The target is a DUF985 domain-containing protein from Actinomycetes.

Target sequence: MDTTTTTRQIIDTLKLEPLAICNGFFRETWRDSHSTMIYWLLPADHFSGLHAATYPEIFTYHSGAPLEMTLLDDDGKPTRHVLGPDLESGQQPHLVVPAGVWQAAHTLGEYTLSSVIVAPPFTPEMVTVADPDTLGQQYPDYAENIRALTALGRLP

Starting minibinder: MEEKYEKLYEKVRKLLGAKSGLPTSLFLDFLMDVAELKQNGEEDLIDDYIKEFEEYVKELKEEREKQ

Folding the sequences together gives this model.
């Protein structure tokens, strides 16, 4: 039983549903011809495995523990960034993942609640889940890091 | 070999779950350390690293119980 009472209450109140590809729970609250926005909750027992989107994704922190985002740089090297409210610690309350950048995420506590904005409007075809063999061949110096980050997304 | 590491990762994930009282970032740290050992051809050191990591987790739990 890894989902806490507080986490379950948020899921119920916001009517969040399981998110199949990136994991966690979500609900789309806005959609028009220009953009979409979702709530996204990532609990401690979920990990968002390595994936990339065709368009930039704008993350905004709302509540809970900070979210650690792992982004691959141009050489495929993992870099770690923290979405959260503690400005003195260098956390960022909002954070943009540029188009095409490989990303993974995990919460630093029981859960992180955020919003994600995508423009143009999100479609499932915008997301590519990393193939560790293909991506590892592209970035051989970090192939094992990539393999681990991809395996992380397969955990419940 | 992939299956061995997946079982290891699941074991460590359960050890460090939200109810453990330990920093949740330790799981990613563990994964990246093991990945680095594999990347550098140092797989023979992974068993020793796991023992050191488990001892570190034990020490952290004991420190929290003193409070």

All complexes here are computer models, and every binding outcome is a prediction drawn from them, not a measurement.

## Trial 1

The starting design, the first baseline, receives Thr24Trp and Gln39His. Binder Thr24 hydrogen-bonds to the backbone of target Thr107, and binder Gln39 to that of Pro140, Ala143 and Glu144. The modelled interaction gets weaker, and the baseline stays. No reliable pose emerges, possibly because rings fit these backbone sites poorly.

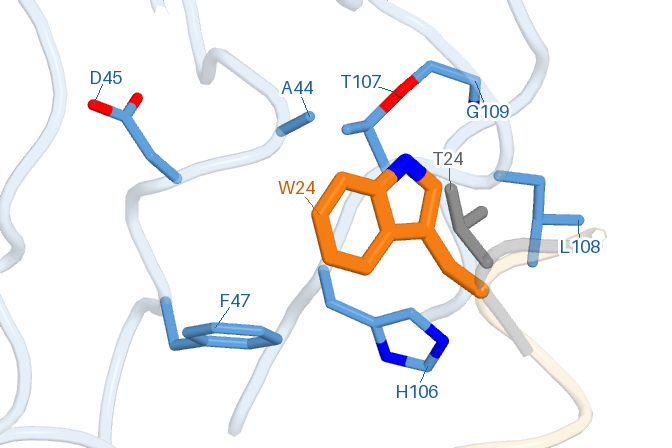
Thr24Trp near target Thr107 and Leu108, with the old side chain gray, the new one orange and target residues blue. Dashes in these pictures mark polar contacts in a single prediction; the text follows the consensus of the predictions, so the two can differ.

## Trial 2

Gln39His now accompanies Ala35Tyr, which replaces a small helix residue lying against target Glu144 and Asn145. This variant is a poorer predicted binder and is dropped. Its placement is uncertain, but tyrosine may crowd the site, and histidine may not reproduce glutamine's hydrogen bonds.

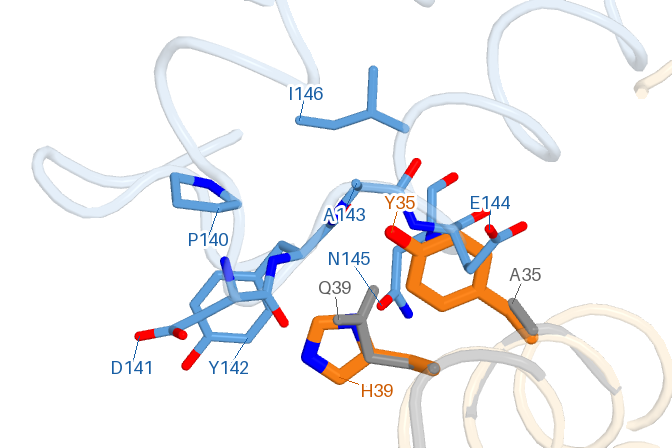
Ala35Tyr and Gln39His beside target Pro140 through Ile146.

## Trial 3

Leu28Asp and Asp29Gln alter neighbors on helix 2. The leucine rests on target Arg80 and His106, while the aspartate forms a salt bridge with Arg80. The pair is predicted to bind much more weakly and is discarded. No dependable pose remains; losing nonpolar packing and a charge pair together is a plausible cause.

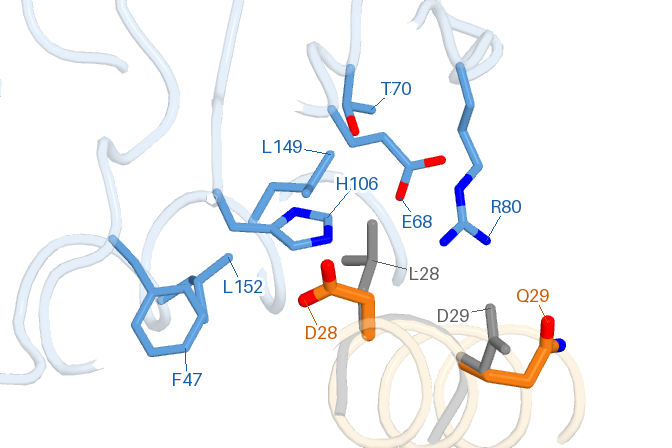
Leu28Asp and Asp29Gln near target Arg80 and His106.

## Trial 4

Glu2Lys reverses a charge paired with target Arg147, and Leu31Phe enlarges a side chain touching target Leu152. The modelled interaction weakens, leaving the baseline in place. The binder cannot be placed with confidence, so repulsion and crowding are only possible explanations.

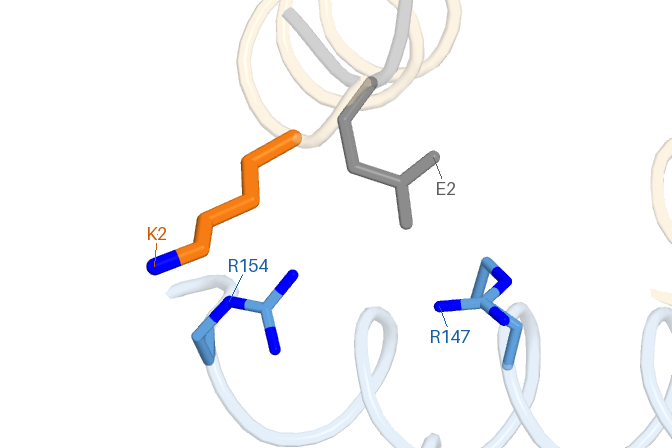
Glu2Lys with target Arg147 and Arg154.

## Trial 5

Phe27Leu and Leu31Asp change two residues touching target Leu152, with the phenylalanine also reaching Phe47 and Leu155. The result is a poorer predicted binder, which is set aside. Its pose is unresolved, though burying a charged aspartate against leucine would probably be costly.

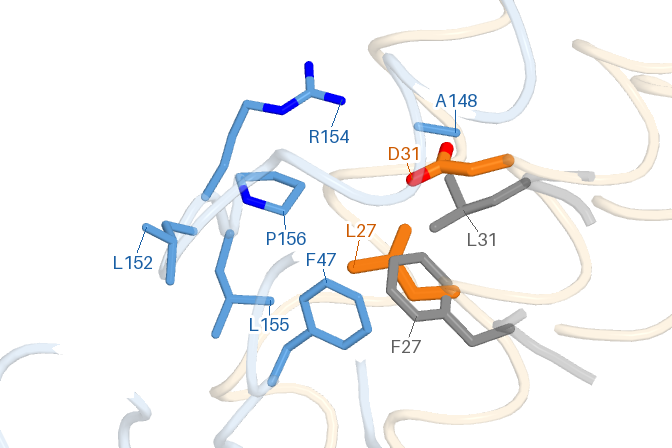
Phe27Leu and Leu31Asp near target Phe47, Leu152 and Leu155.

## Trial 6

Phe27Tyr adds a hydroxyl at that same nonpolar patch, while Lys38Asn replaces the salt-bridge partner of target Glu144. Predicted binding is weaker, so neither is kept. The model settles on no clear pose, and the missing charge pair may contribute.

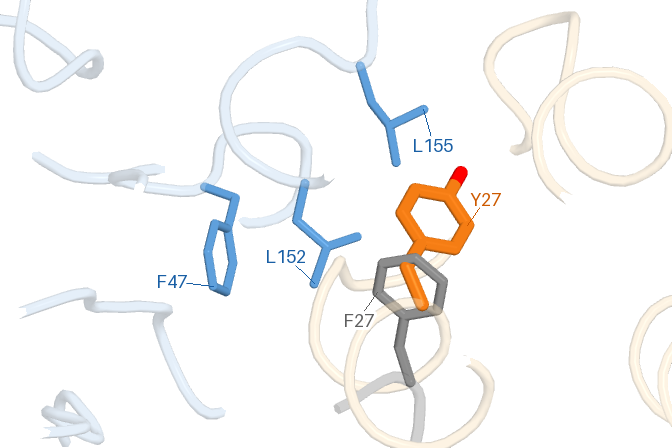
Phe27Tyr facing target Phe47, Leu152 and Leu155.

## Trial 7

Thr24Ser trims the loop residue bonded to the backbone of target Thr107. Leu60Ile, in helix 3, changes one with no lasting target contact. The modelled interaction gets stronger, and this becomes the baseline.

Binder Ser24 bonds to the backbone of target Ala44 instead. Binder Met1 and Glu6 gain contact with target Leu155, although Glu6 loses its salt bridge to Arg154. A smaller side chain may let the loop settle differently, but neither substitution is tested alone.

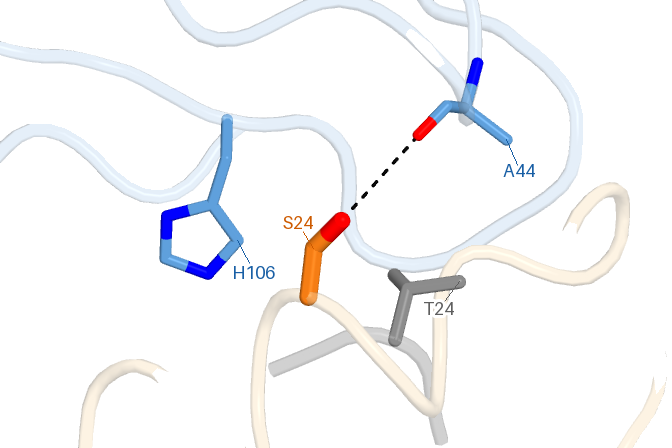
Thr24Ser near target Ala44 and His106.

## Trial 8

Arg13Lys changes a residue now lying against target Asp45, and Ala35Lys lengthens the one against target Glu144 and Asn145. The variant is predicted to bind more weakly and is not retained. The pose shifts, with binder Lys13 losing steady contact and Lys35 meeting target Asp141 and Tyr142. Like tyrosine, lysine may be too large for position 35.

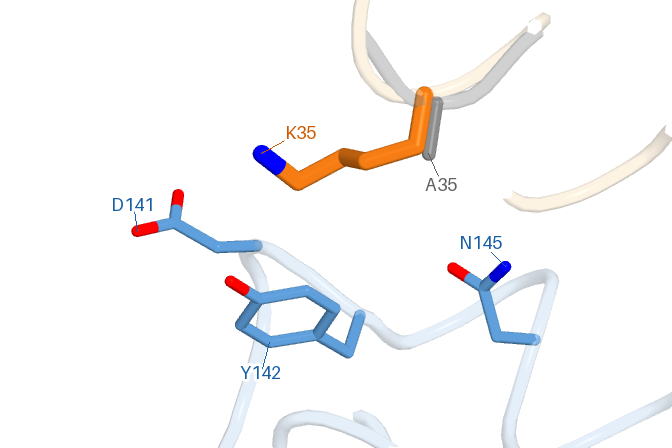
Ala35Lys with target Asp141, Tyr142 and Asn145.

## Trial 9

Glu6Phe replaces a residue touching target Leu155, and Phe27Pro one touching target Leu152. Together they give a better predicted binder and the next baseline.

In a shifted pose, binder Phe6 lies against target Leu152 and Arg154, while Pro27 makes no steady contact. Binder Tyr5 gains a hydrogen bond to target Glu144 and contact with Arg147. Helix 1 seems to take over some packing from position 27, though the credit cannot be divided.

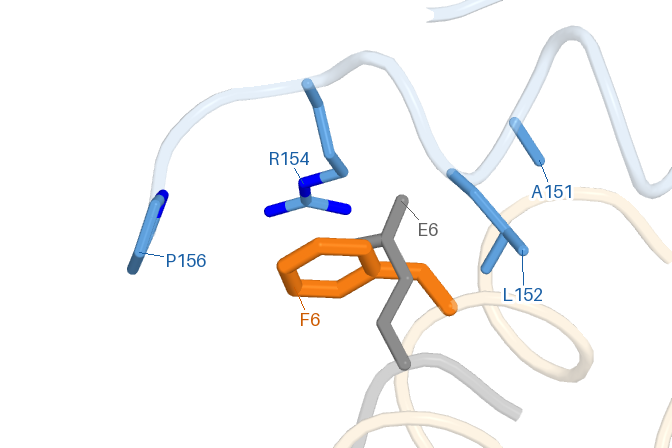
Glu6Phe near target Leu152 and Arg154.

## Trial 10

Phe6Glu removes the ring from target Leu152 and Arg154, and Glu10Gln neutralizes a residue without a steady partner. The modelled interaction is weaker, so the baseline holds. Both new side chains touch target Leu155. Binder Glu6 forms no salt bridge here, perhaps leaving the lost packing uncompensated.

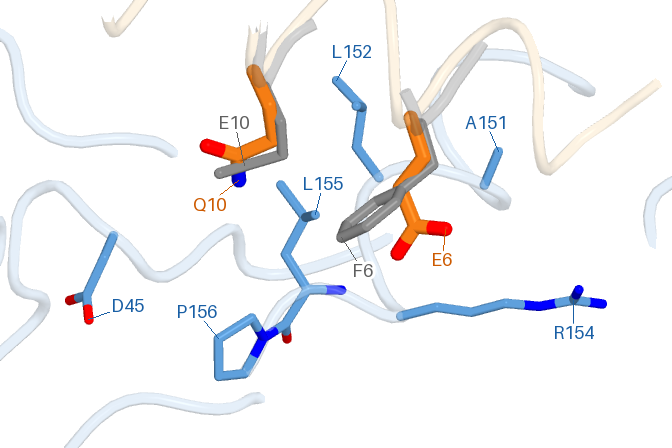
Phe6Glu and Glu10Gln near target Leu152, Arg154 and Leu155.

## Trial 11

Glu3Asn changes a residue now charge-paired with target Arg154. Tyr5Met replaces the ring that bonds to target Glu144 and rests on Arg147 and Ala148. This is a poorer predicted binder and goes no further. Neither replacement keeps steady contact, which probably loosens helix 1's hold.

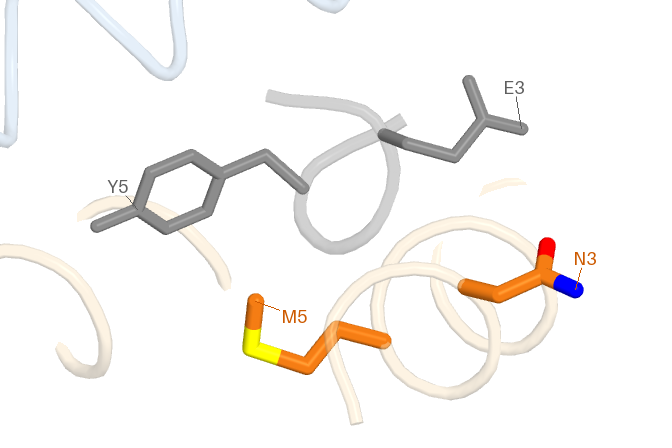
Glu3Asn and Tyr5Met, with no target residue close enough to draw.

## Trial 12

Tyr9Lys replaces a ring against target Phe47 and Leu152, and Lys38Ile a side chain against target Glu144. The design is predicted to bind more weakly, and both are dropped. Binder Lys9 keeps target Leu152 and bonds to the Arg154 backbone but loses Phe47, while binder Ile38 still touches Glu144. Lost aromatic packing, or isoleucine beside an acid, could explain the decline.

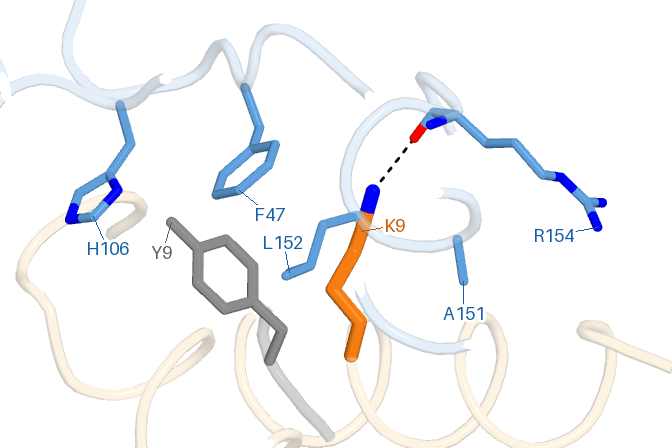
Tyr9Lys near target Phe47, Leu152 and Arg154.

## Trial 13

Phe6Glu again takes the ring off target Leu152 and Arg154, this time with Ser25Thr, at a helix 2 position grazing target Glu68, Arg80, His106 and Leu108. The modelled interaction strengthens, making this the baseline.

The pose shifts, and binder Glu6 forms a salt bridge with target Arg154. Binder Tyr9 gains target Ala148 and Ala151, and binder Leu16 gains target Phe47. Thr25 itself still makes only glancing contact. The contrast with trial 10 suggests that glutamate's value depends on the accompanying substitution and the resulting pose.

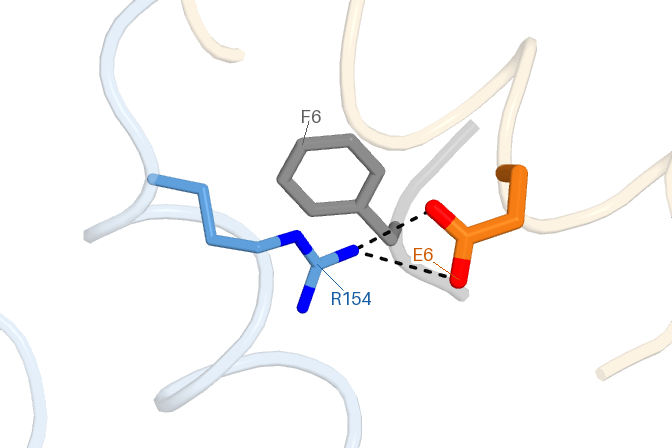
Phe6Glu with target Arg154.

## Trial 14

Ser24Thr and Thr25Ser restore two starting residues, at positions that respectively rest on and graze target Leu108. The variant is a much poorer predicted binder, so the baseline stands. Binder Thr24 bonds to the backbone of target Leu108, but binder Tyr9 loses target Ala148 and binder Leu16 loses target Phe47. Moving a methyl group here may disturb packing elsewhere.

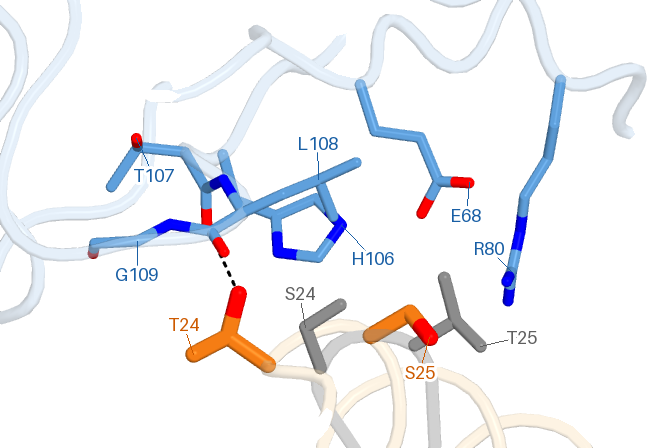
Ser24Thr and Thr25Ser near target His106 and Leu108.

## Trial 15

Lys38Glu reverses the charge paired with target Glu144. Gln39Ser shortens the residue bonded to the backbone of target Pro140, Ala143 and Glu144. The modelled interaction gets far weaker, and the pair is discarded. Binder Glu38 now sits near a like charge, and Ser39 keeps only the Glu144 bond. Repulsion and reduced reach probably both matter.

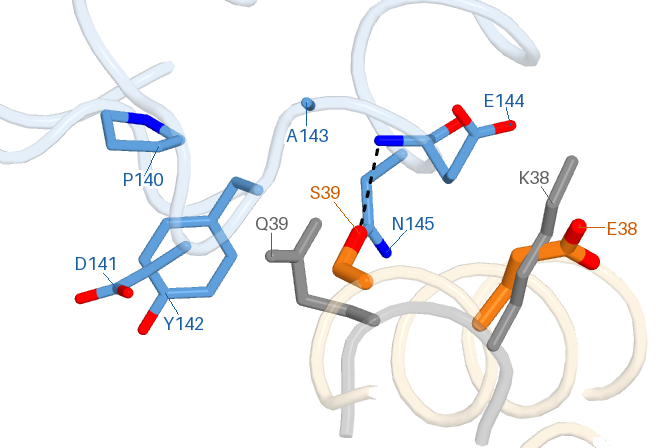
Lys38Glu and Gln39Ser beside target Pro140 through Asn145.

## Trial 16

Glu10Gln, at a position lacking steady contact, joins Ser24Thr, against target Leu108. This design is predicted to bind far more weakly and is dropped. Binder Gln10 touches target Leu155, and Thr24 again bonds to the Leu108 backbone. The pose shifts, costing Tyr9 and Leu16 the packing gained in trial 13. The resemblance to trial 14 points toward Thr24, without isolating it.

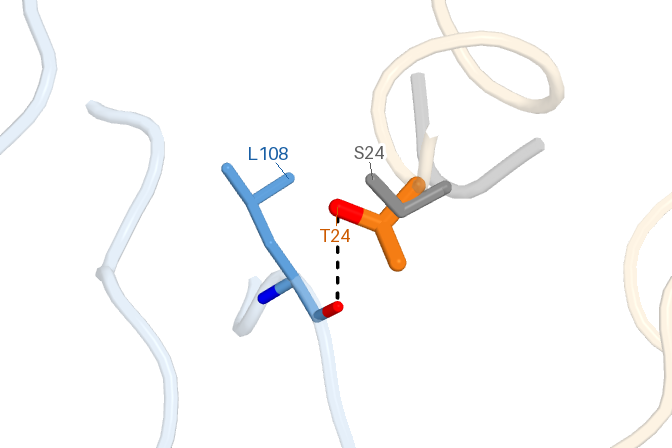
Ser24Thr beside target Leu108.

## Trial 17

Arg13Trp replaces a residue bonded to the backbone of target Arg154, and Asp29Tyr removes the salt-bridge partner of target Arg80. Predicted binding is much weaker, and the baseline is unchanged. No trustworthy pose emerges, perhaps because bulky rings cannot stand in for these polar links.

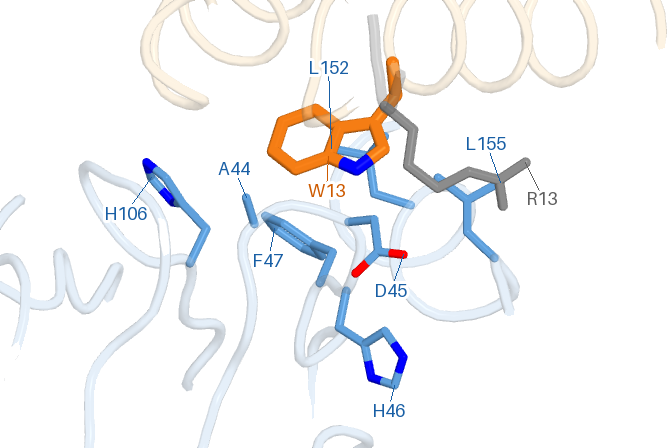
Arg13Trp near target Asp45, Phe47 and Leu155.

## Overall result

The best design is that of trial 13, carrying Thr24Ser, Ser25Thr, Phe27Pro and Leu60Ile. It has a confidently modelled interface and is predicted to bind far more tightly than the starting design.

Final sequence: MEEKYEKLYEKVRKLLGAKSGLPSTLPLDFLMDVAELKQNGEEDLIDDYIKEFEEYVKEIKEEREKQ

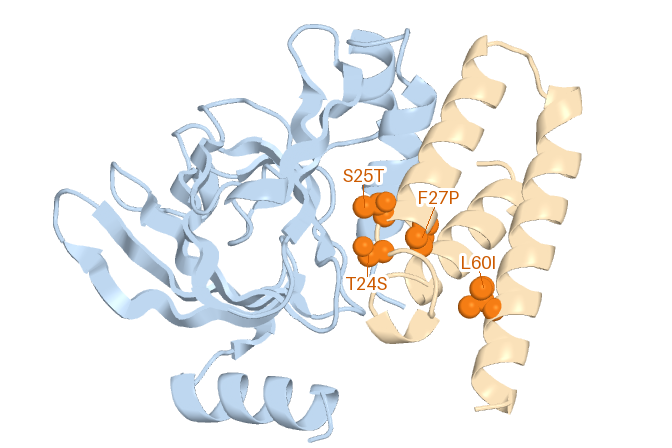
The final complex, with the target pale blue, the binder pale orange and side chains that differ from the start as orange spheres.

## What the target wants

Substitutions come in pairs throughout, so single-position preferences are inferences. The predictions favor a helix 2 with a nonpolar face: binder Leu28 on target Arg80 and His106, Leu31 on Ala148 and Leu152, Met32 on Asn145 and Leu149, and a small Ala35 against Glu144 and Asn145. Around that face, they favor an acid at 29 for target Arg80, a base at 38 for target Glu144, and glutamine at 39 to reach the target's backbone.

On helix 1, the favored design pairs Glu6 and Arg13 with target Arg154 and lays Tyr9 on target Ala148 and Ala151. Binder Leu16 covers target Phe47, and a small Ser24 meets target Leu108, followed by Thr25. Position 27 need not be aromatic.

The predictions disfavor aspartate at 28 or 31, bulk at 24 or 35, and shorter or ring-shaped replacements at 39. Above all, they argue against giving up the charge pairs with target Arg80 and Glu144.